# An antibody Fv against a cyclophilin-like domain

Our target was a cyclophilin-like domain-containing protein from Bacilli: MSKILLTVNGETFRATLESNHAVEAFLNRLPIVIKMNEMNGNEKYYDFSEGFPTESERVDRVKSGELMLFGSNTLVLFYKNFSTAYTYTRLGALDNLSNLAKVLGRKDVSVKIEQE

Our starting antibody was this Fv: VH: EVQLLESGGGLVQPGGSLRLSCAASGFTFSEYIMSWVRQAPGKGLEWVSSIFDDDDFTYYADSVKGRFTISRDNSKNTLYLQMNSLRAEDTAVYYCARGGYYYEGDWAGMTVWGQGTTVTVSS VL: QAVLTQPASLSASPGASASLTCTLRSGINVGYYSIYWYQQKPGSPPQYLLRYFSDSDKQQGSGVPSRFSGSKDASANAGILLISGLQSEDEADYYCMILHRSSLVFGGGTKLTVL

Folding the sequences together gives this model.
Amino acid sequence: MSKILLTVNGETFRATLESNHAVEAFLNRLPIVIKMNEMNGNEKYYDFSEGFPTESERVDRVKSGELMLFGSNTLVLFYKNFSTAYTYTRLGALDNLSNLAKVLGRKDVSVKIEQE
Amino acid sequence: EVQLLESGGGLVQPGGSLRLSCAASGFTFSEYIMSWVRQAPGKGLEWVSSIFDDDDFTYYADSVKGRFTISRDNSKNTLYLQMNSLRAEDTAVYYCARGGYYYEGDWAGMTVWGQGTTVTVSS
Amino acid sequence: QAVLTQPASLSASPGASASLTCTLRSGINVGYYSIYWYQQKPGSPPQYLLRYFSDSDKQQGSGVPSRFSGSKDASANAGILLISGLQSEDEADYYCMILHRSSLVFGGGTKLTVL
Repeated sequence: MSKILLTVNGETFRATLESNHAVEAFLNRLPIVIKMNEMNGNEKYYDFSEGFPTESERVDRVKSGELMLFGSNTLVLFYKNFSTAYTYTRLGALDNLSNLAKVLGRKDVSVKIEQE
Repeated sequence: EVQLLESGGGLVQPGGSLRLSCAASGFTFSEYIMSWVRQAPGKGLEWVSSIFDDDDFTYYADSVKGRFTISRDNSKNTLYLQMNSLRAEDTAVYYCARGGYYYEGDWAGMTVWGQGTTVTVSS
Repeated sequence: QAVLTQPASLSASPGASASLTCTLRSGINVGYYSIYWYQQKPGSPPQYLLRYFSDSDKQQGSGVPSRFSGSKDASANAGILLISGLQSEDEADYYCMILHRSSLVFGGGTKLTVL
């Protein structure tokens, strides 16, 4: 299980990733700094210019701290729990959620992502 | 015109130190990822180090970790490589290279190269 | 085991095509990598040629002729640099490179001779 570090607004979160082809492709994009867009007080997202392999599945509920791929090229970090009808490829989840929503805030954020 | 000019190479004994500089011009230096790549005599290219925006966002080849330090001074448009505990196998031409734009992580496309500066580590 | 393997040399005639391979080691998949190509002539620094990820995601270096192109051979787990209409000035060393595990990794290089 690969580990990554996300640093946002001066705080660093460790995430544990799945073992799938999307994760393999994602790790090959690291290290990166991206500007993630706010959506609906629920999630931050970023559209990569090139697509990833997908293993989309119905998830029914998303949980705060989950990292997912929407479609072929959109990285999503959820910071609320809610039900969804959308399908996603699972990438992983943050190991510790302490203050995640507060740290992310309600605006777009710059996120540094690197493999541990 | 975009230009990179390396300096600071020379002859040094094993265990010694040397500091390389790379002067940049013709572009907004602070927006780009910068790298050092070396080439030993008669050998291929070897990536040495890259720096994204400051000393806290840097990467090194295993062969130089703990001995080399990459840094930059954006006010002087200058990239540096501090090389300590030098070994004979560090003998090479050292190239400064400009990678991609800092945001969006286009690290690996080194589209601009300097002419290189030669480091010789020999007793 | 080397991450990238390139043949040490390749010869081809003027006007012909050369196909330079960059083979990834077992356990990593060429489909998940952008393959970067560099040309180096004797006594000169390397020059960026192109990047190839897919036909819809590729980049030609500034001033690099369209006769240089990239592709992949998935069955061989290899990136390919194709040089068509070979000219004498194409005689050079050619390096492939990838971003792998937070490191930039070069192949050993191929010396192309045009004769």

At the site, VH lay over the target's P31 and neighboring strand residues, including V33, K112 and E114. VL met the helix around N28 and the loop carrying E50. I'll prefix antibody residues with VH or VL and leave the target's bare, numbering each chain sequentially.

Nothing here was measured: the structures were predicted, and each outcome came from comparing computed interfaces. Each mutant was built on and judged against the best design so far, the reference.

## VL against the E50 loop and the helix

We began with VL F53W, at a CDR-L2 phenylalanine resting against E50. The mutant was predicted to bind more tightly and became the reference. Tryptophan kept that contact, while VL S34 gained a hydrogen bond to E50 and VH F57 reached E114. The larger ring may have subtly reseated the Fv.

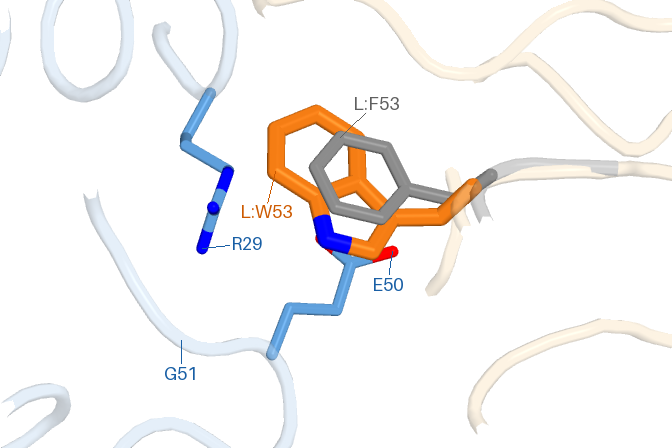
VL F53W beside R29, E50 and G51, with the old side chain gray, the new one orange and target residues blue. Throughout, dashed lines are the polar contacts of just the one model drawn; the discussion ignores those that don't recur across predictions.

Next came VL H100R, in CDR-L3, where histidine only grazed N28. The calculation disfavored it. Arginine made no more of N28, and VH F57 lost E114, so perhaps the longer, charged side chain disturbed the fit without finding a partner.

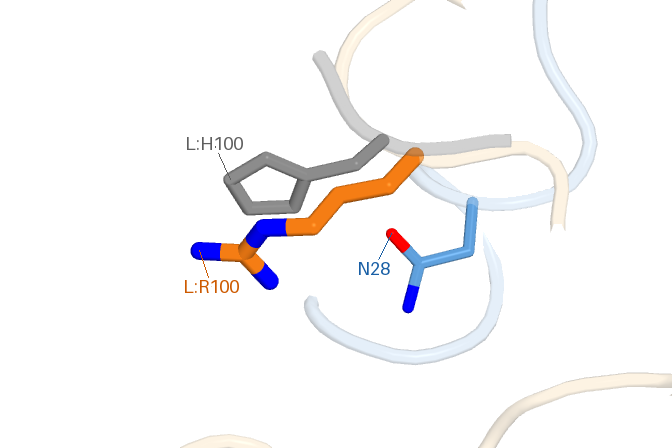
VL H100R beside the target's N28.

Next door, VL L99Y replaced a leucine nestled against N28 and R29. This mutant came out far behind in the prediction. It could not be placed reliably on the target, so we could only suspect that tyrosine was too bulky beside the helix.

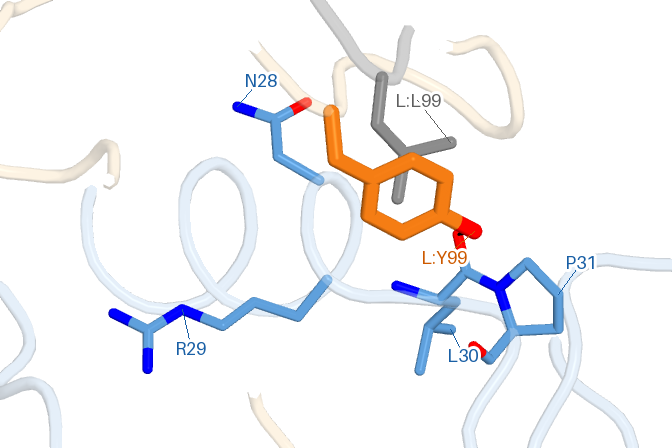
VL L99Y with N28, R29, L30 and P31.

## Around P31 and the neighboring strands

VH F57M changed a CDR-H2 ring that spanned P31, V33, K112 and E114. Predicted binding stayed about level, and we kept the reference. Methionine gave up P31 but held the rest, while VH D56 gained a salt bridge with K112, possibly offsetting the loss.

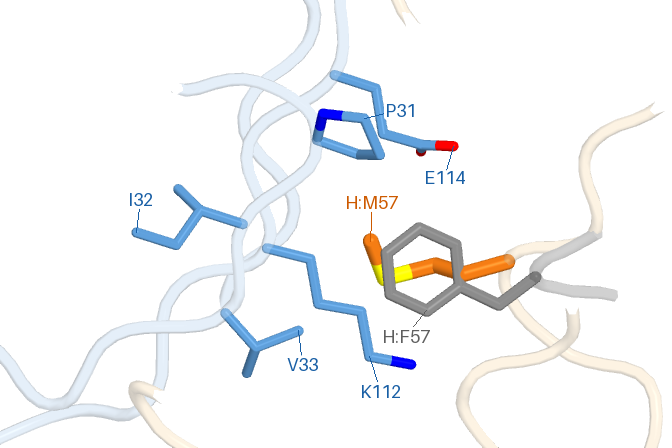
VH F57M among P31, I32, V33, K112 and E114.

VL R101E reversed the charge of a residue that just brushed Q115. The calculation had no real preference. Glutamate found no lasting contact, suggesting that this side chain mattered little to the interface.

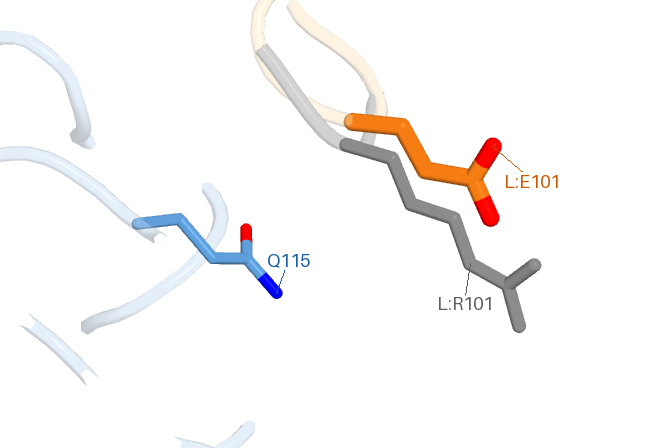
VL R101E near the target's Q115.

Then came a pair, VL Y33Q and VL S102W. The tyrosine had leaned on N28 and hydrogen-bonded to it, while the serine had skimmed L30, P31 and Q115. The result was a far poorer predicted binder, with no dependable bound arrangement. Losing the tyrosine, crowding in the tryptophan, or both could have been responsible.

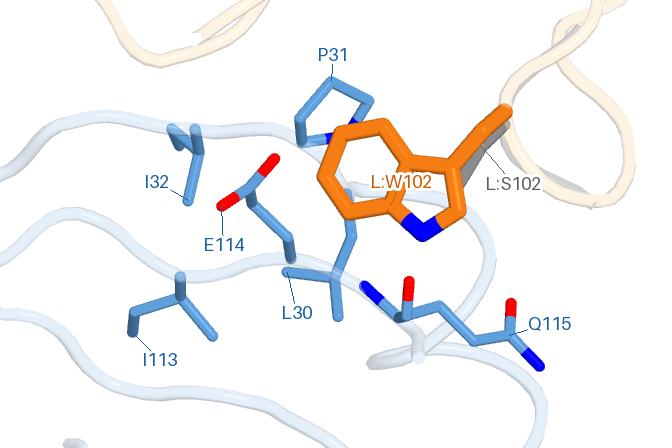
VL S102W, laid onto the earlier design's pose, with L30, P31, I32, I113, E114 and Q115.

VH F52I exchanged a ring lying on P31 for a branched side chain. This one was predicted to bind more weakly. Isoleucine still met P31, and VH D53 even gained a salt bridge with K112. Aromatic faces sit well against proline, so the kind of contact probably mattered.

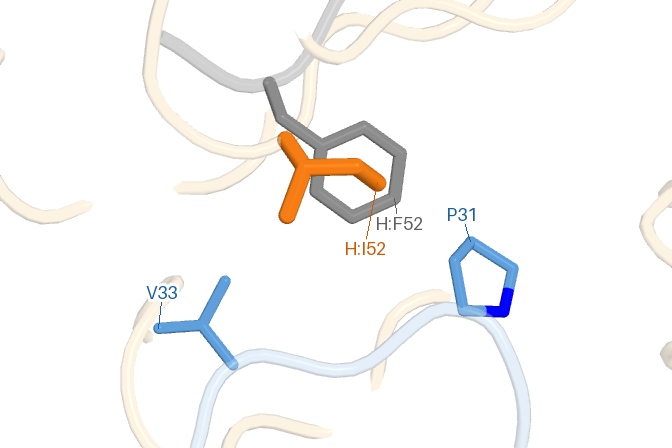
VH F52I beside P31 and V33.

What about VH W107M, at a CDR-H3 tryptophan that also lay on P31? It came out roughly even and was not carried forward. Methionine maintained the contact, and VH E104 gained hydrogen bonds to the side chain and backbone of S49. Here a long, flexible nonpolar group apparently sufficed, perhaps helped by those bonds.

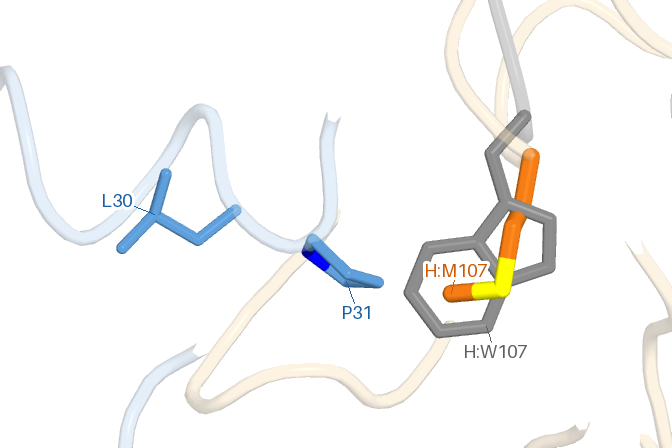
VH W107M beside L30 and P31.

VH F52V put a valine in place of the phenylalanine on P31. The calculation strongly disfavored it. Valine scarcely reached P31 and V33, and VH Y103 lost a contact with K35. Together with isoleucine, this suggested that the less surface the position offered the proline, the greater the cost.

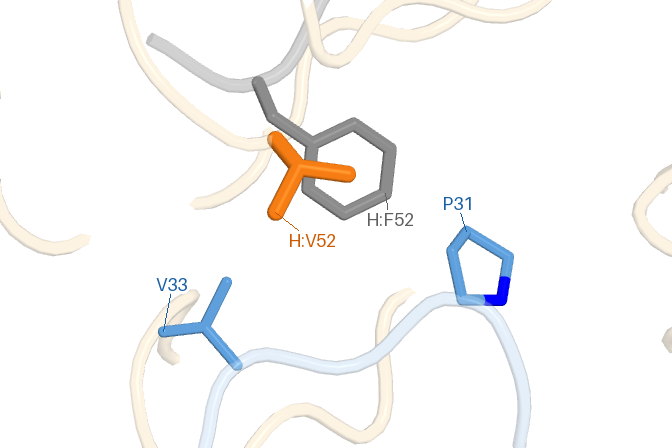
VH F52V with P31 and V33.

## CDR-H3 and the VL contacts

VH Y103D placed an acid where tyrosine had rested against V33 and K35. The mutant was a poorer predicted binder. Aspartate retained only V33, while VH F57 slipped off E114 and VH E104 no longer lay against Y46. The short, charged side chain probably could not substitute for the ring's broad surface.

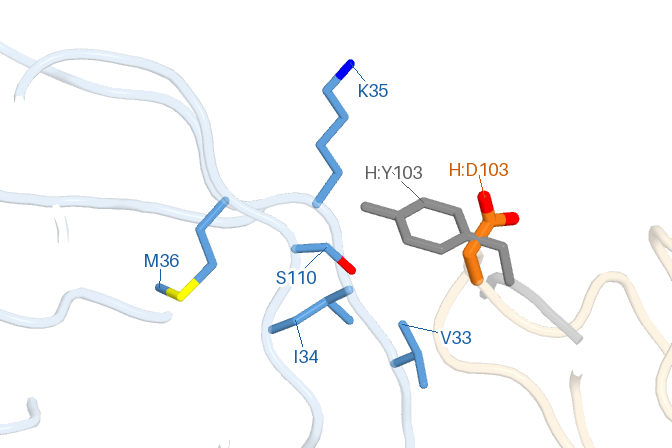
VH Y103D with V33, I34, K35, M36 and S110.

The next mutant combined VH G105P, at a glycine with no stable target contact, and VL W53F, which returned the tryptophan on E50 to phenylalanine. It came out ahead in the prediction, and both replacements entered the reference.

Phenylalanine stayed on E50, and proline settled against I34, Y46 and F48. VH W107 gained a hydrogen bond to the P31 backbone, and the VL R101 backbone gained one to N28. In exchange, VH Y103 left V33 and K35, and VH E104 lost its backbone pairing with V33. Because this design differed from the start only by VH G105P, its advantage over the start belonged to the proline, which likely covered a hydrophobic patch while stiffening the loop.

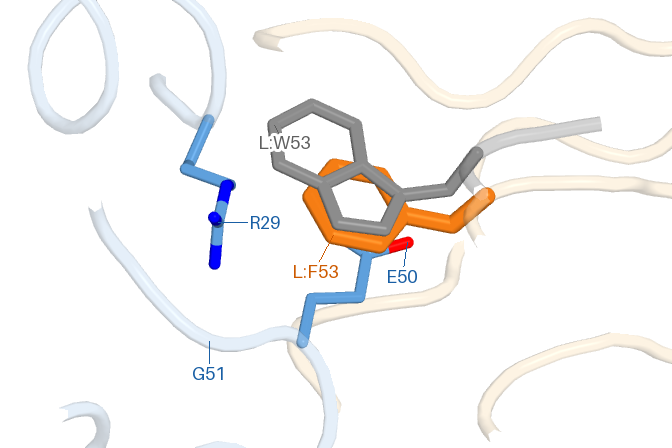
VL W53F beside R29, E50 and G51.

VL D57S replaced an aspartate that touched E50 and hydrogen-bonded to its backbone, with their negative charges close together. The calculation favored the mutant, and it became the reference. Serine stayed against E50 and hydrogen-bonded to it, although VL S34 lost its own bond there. Relief of charge repulsion was the likely reason.

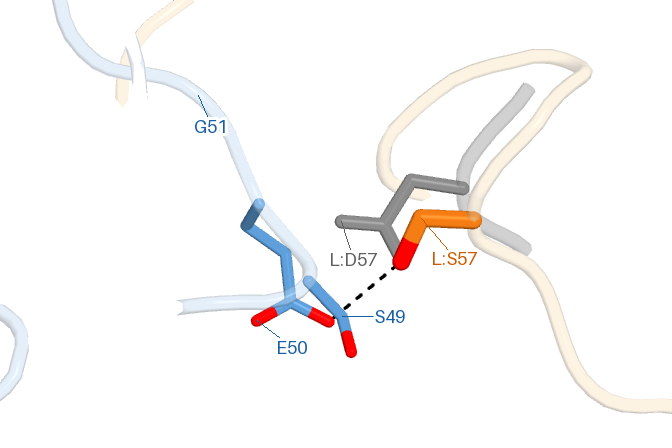
VL D57S with S49, E50 and G51.

VL R51P and VL L99I arrived together. The framework arginine had formed a salt bridge with E50, and the leucine had lain against R29. This mutant was predicted to bind far more weakly. Proline made no persistent contact, and isoleucine shifted to N28. VH Y102 and VH Y103 moved onto the V33 strand, but VH P105 lost I34, VH F57 lost E114, and VL R101 lost its bond to N28. The missing salt bridge or a proline-strained framework were plausible causes, though neither replacement was tested alone.

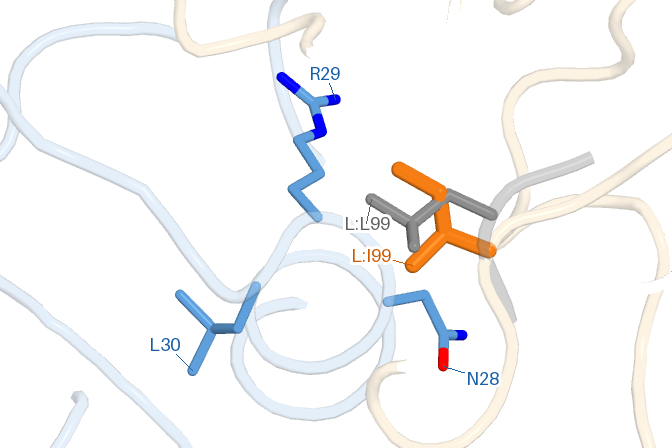
VL L99I beside N28, R29 and L30.

VH Y102W enlarged a ring that only glanced off V33. The prediction hardly moved, so the reference stood. Tryptophan engaged V33 more fully, VL S102 bonded to the L30 backbone, and VL Y32 reached the target's F52. However, VL Y32 lost its H21 hydrogen bond and E24 contact, and VH P105 lost F48. Gains and losses seemed to cancel.

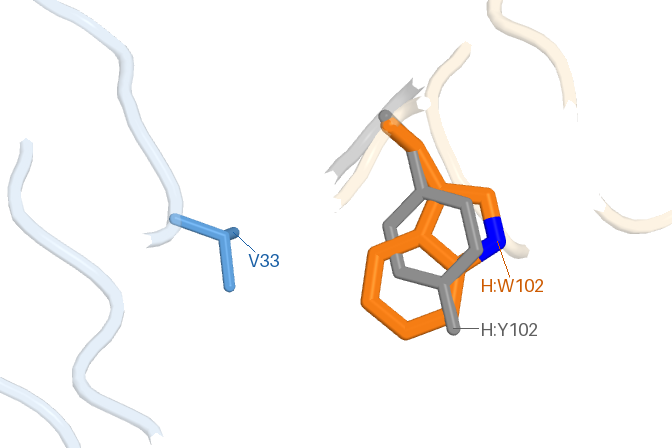
VH Y102W next to the target's V33.

VL S57H changed the serine that touched and hydrogen-bonded to E50. It fell behind in the prediction. Histidine contacted S49 and E50 but bonded to the S49 backbone instead. VL S34 regained its E50 bond, and VH F57 lost E114. The bulkier ring presumably suited this loop less well than a small hydroxyl.

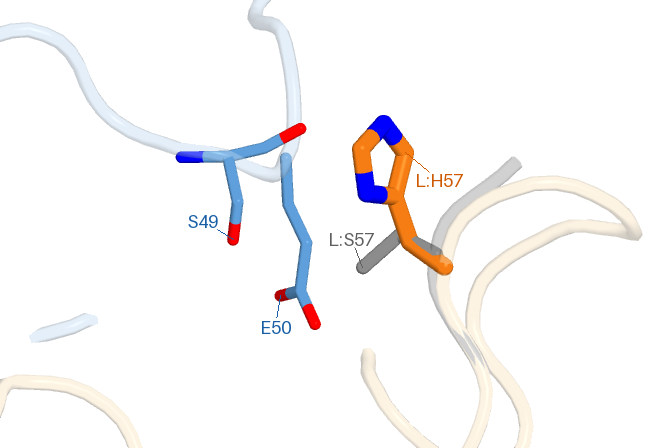
VL S57H beside S49 and E50.

## The whole interface

The best design carried VH G105P and VL D57S, with VL F53 restored, and was a far better predicted binder than the start.

Here is its sequence: VH: EVQLLESGGGLVQPGGSLRLSCAASGFTFSEYIMSWVRQAPGKGLEWVSSIFDDDDFTYYADSVKGRFTISRDNSKNTLYLQMNSLRAEDTAVYYCARGGYYYEPDWAGMTVWGQGTTVTVSS VL: QAVLTQPASLSASPGASASLTCTLRSGINVGYYSIYWYQQKPGSPPQYLLRYFSDSSKQQGSGVPSRFSGSKDASANAGILLISGLQSEDEADYYCMILHRSSLVFGGGTKLTVL

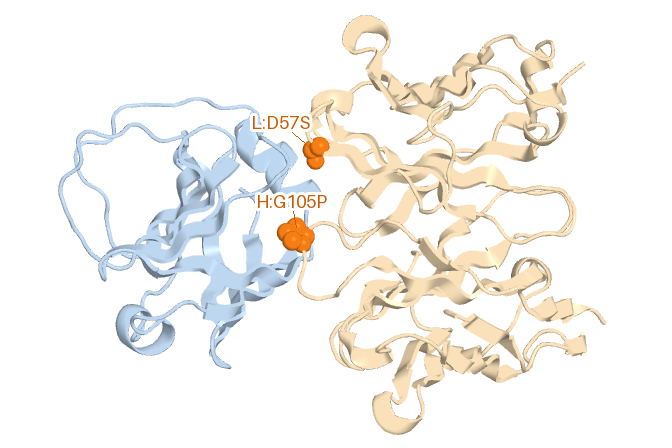
The final complex, with the target pale blue, the binder pale orange and side chains that differ from the start as orange spheres.

So what did this target want? The predictions favored nonpolar cover over P31 and the nearby strands, including proline at VH 105 against I34, Y46 and F48. VH 52 did best with its aromatic ring, whereas VH 57 and VH 107 each tolerated methionine. Tyrosines at VH 59, VL 32 and VL 33 supplied surface contact and hydrogen bonds to E114, H21 and N28, respectively, though none was varied alone.

Around E50, the favored arrangement was a small, neutral hydrogen-bond donor at VL 57, an aromatic at VL 53 and the salt bridge from VL R51. Beside R29, it was leucine at VL 99. The calculations argued against aspartate or histidine at VL 57, smaller branched residues at VH 52, aspartate at VH 103, tyrosine at VL 99 and arginine at VL 100.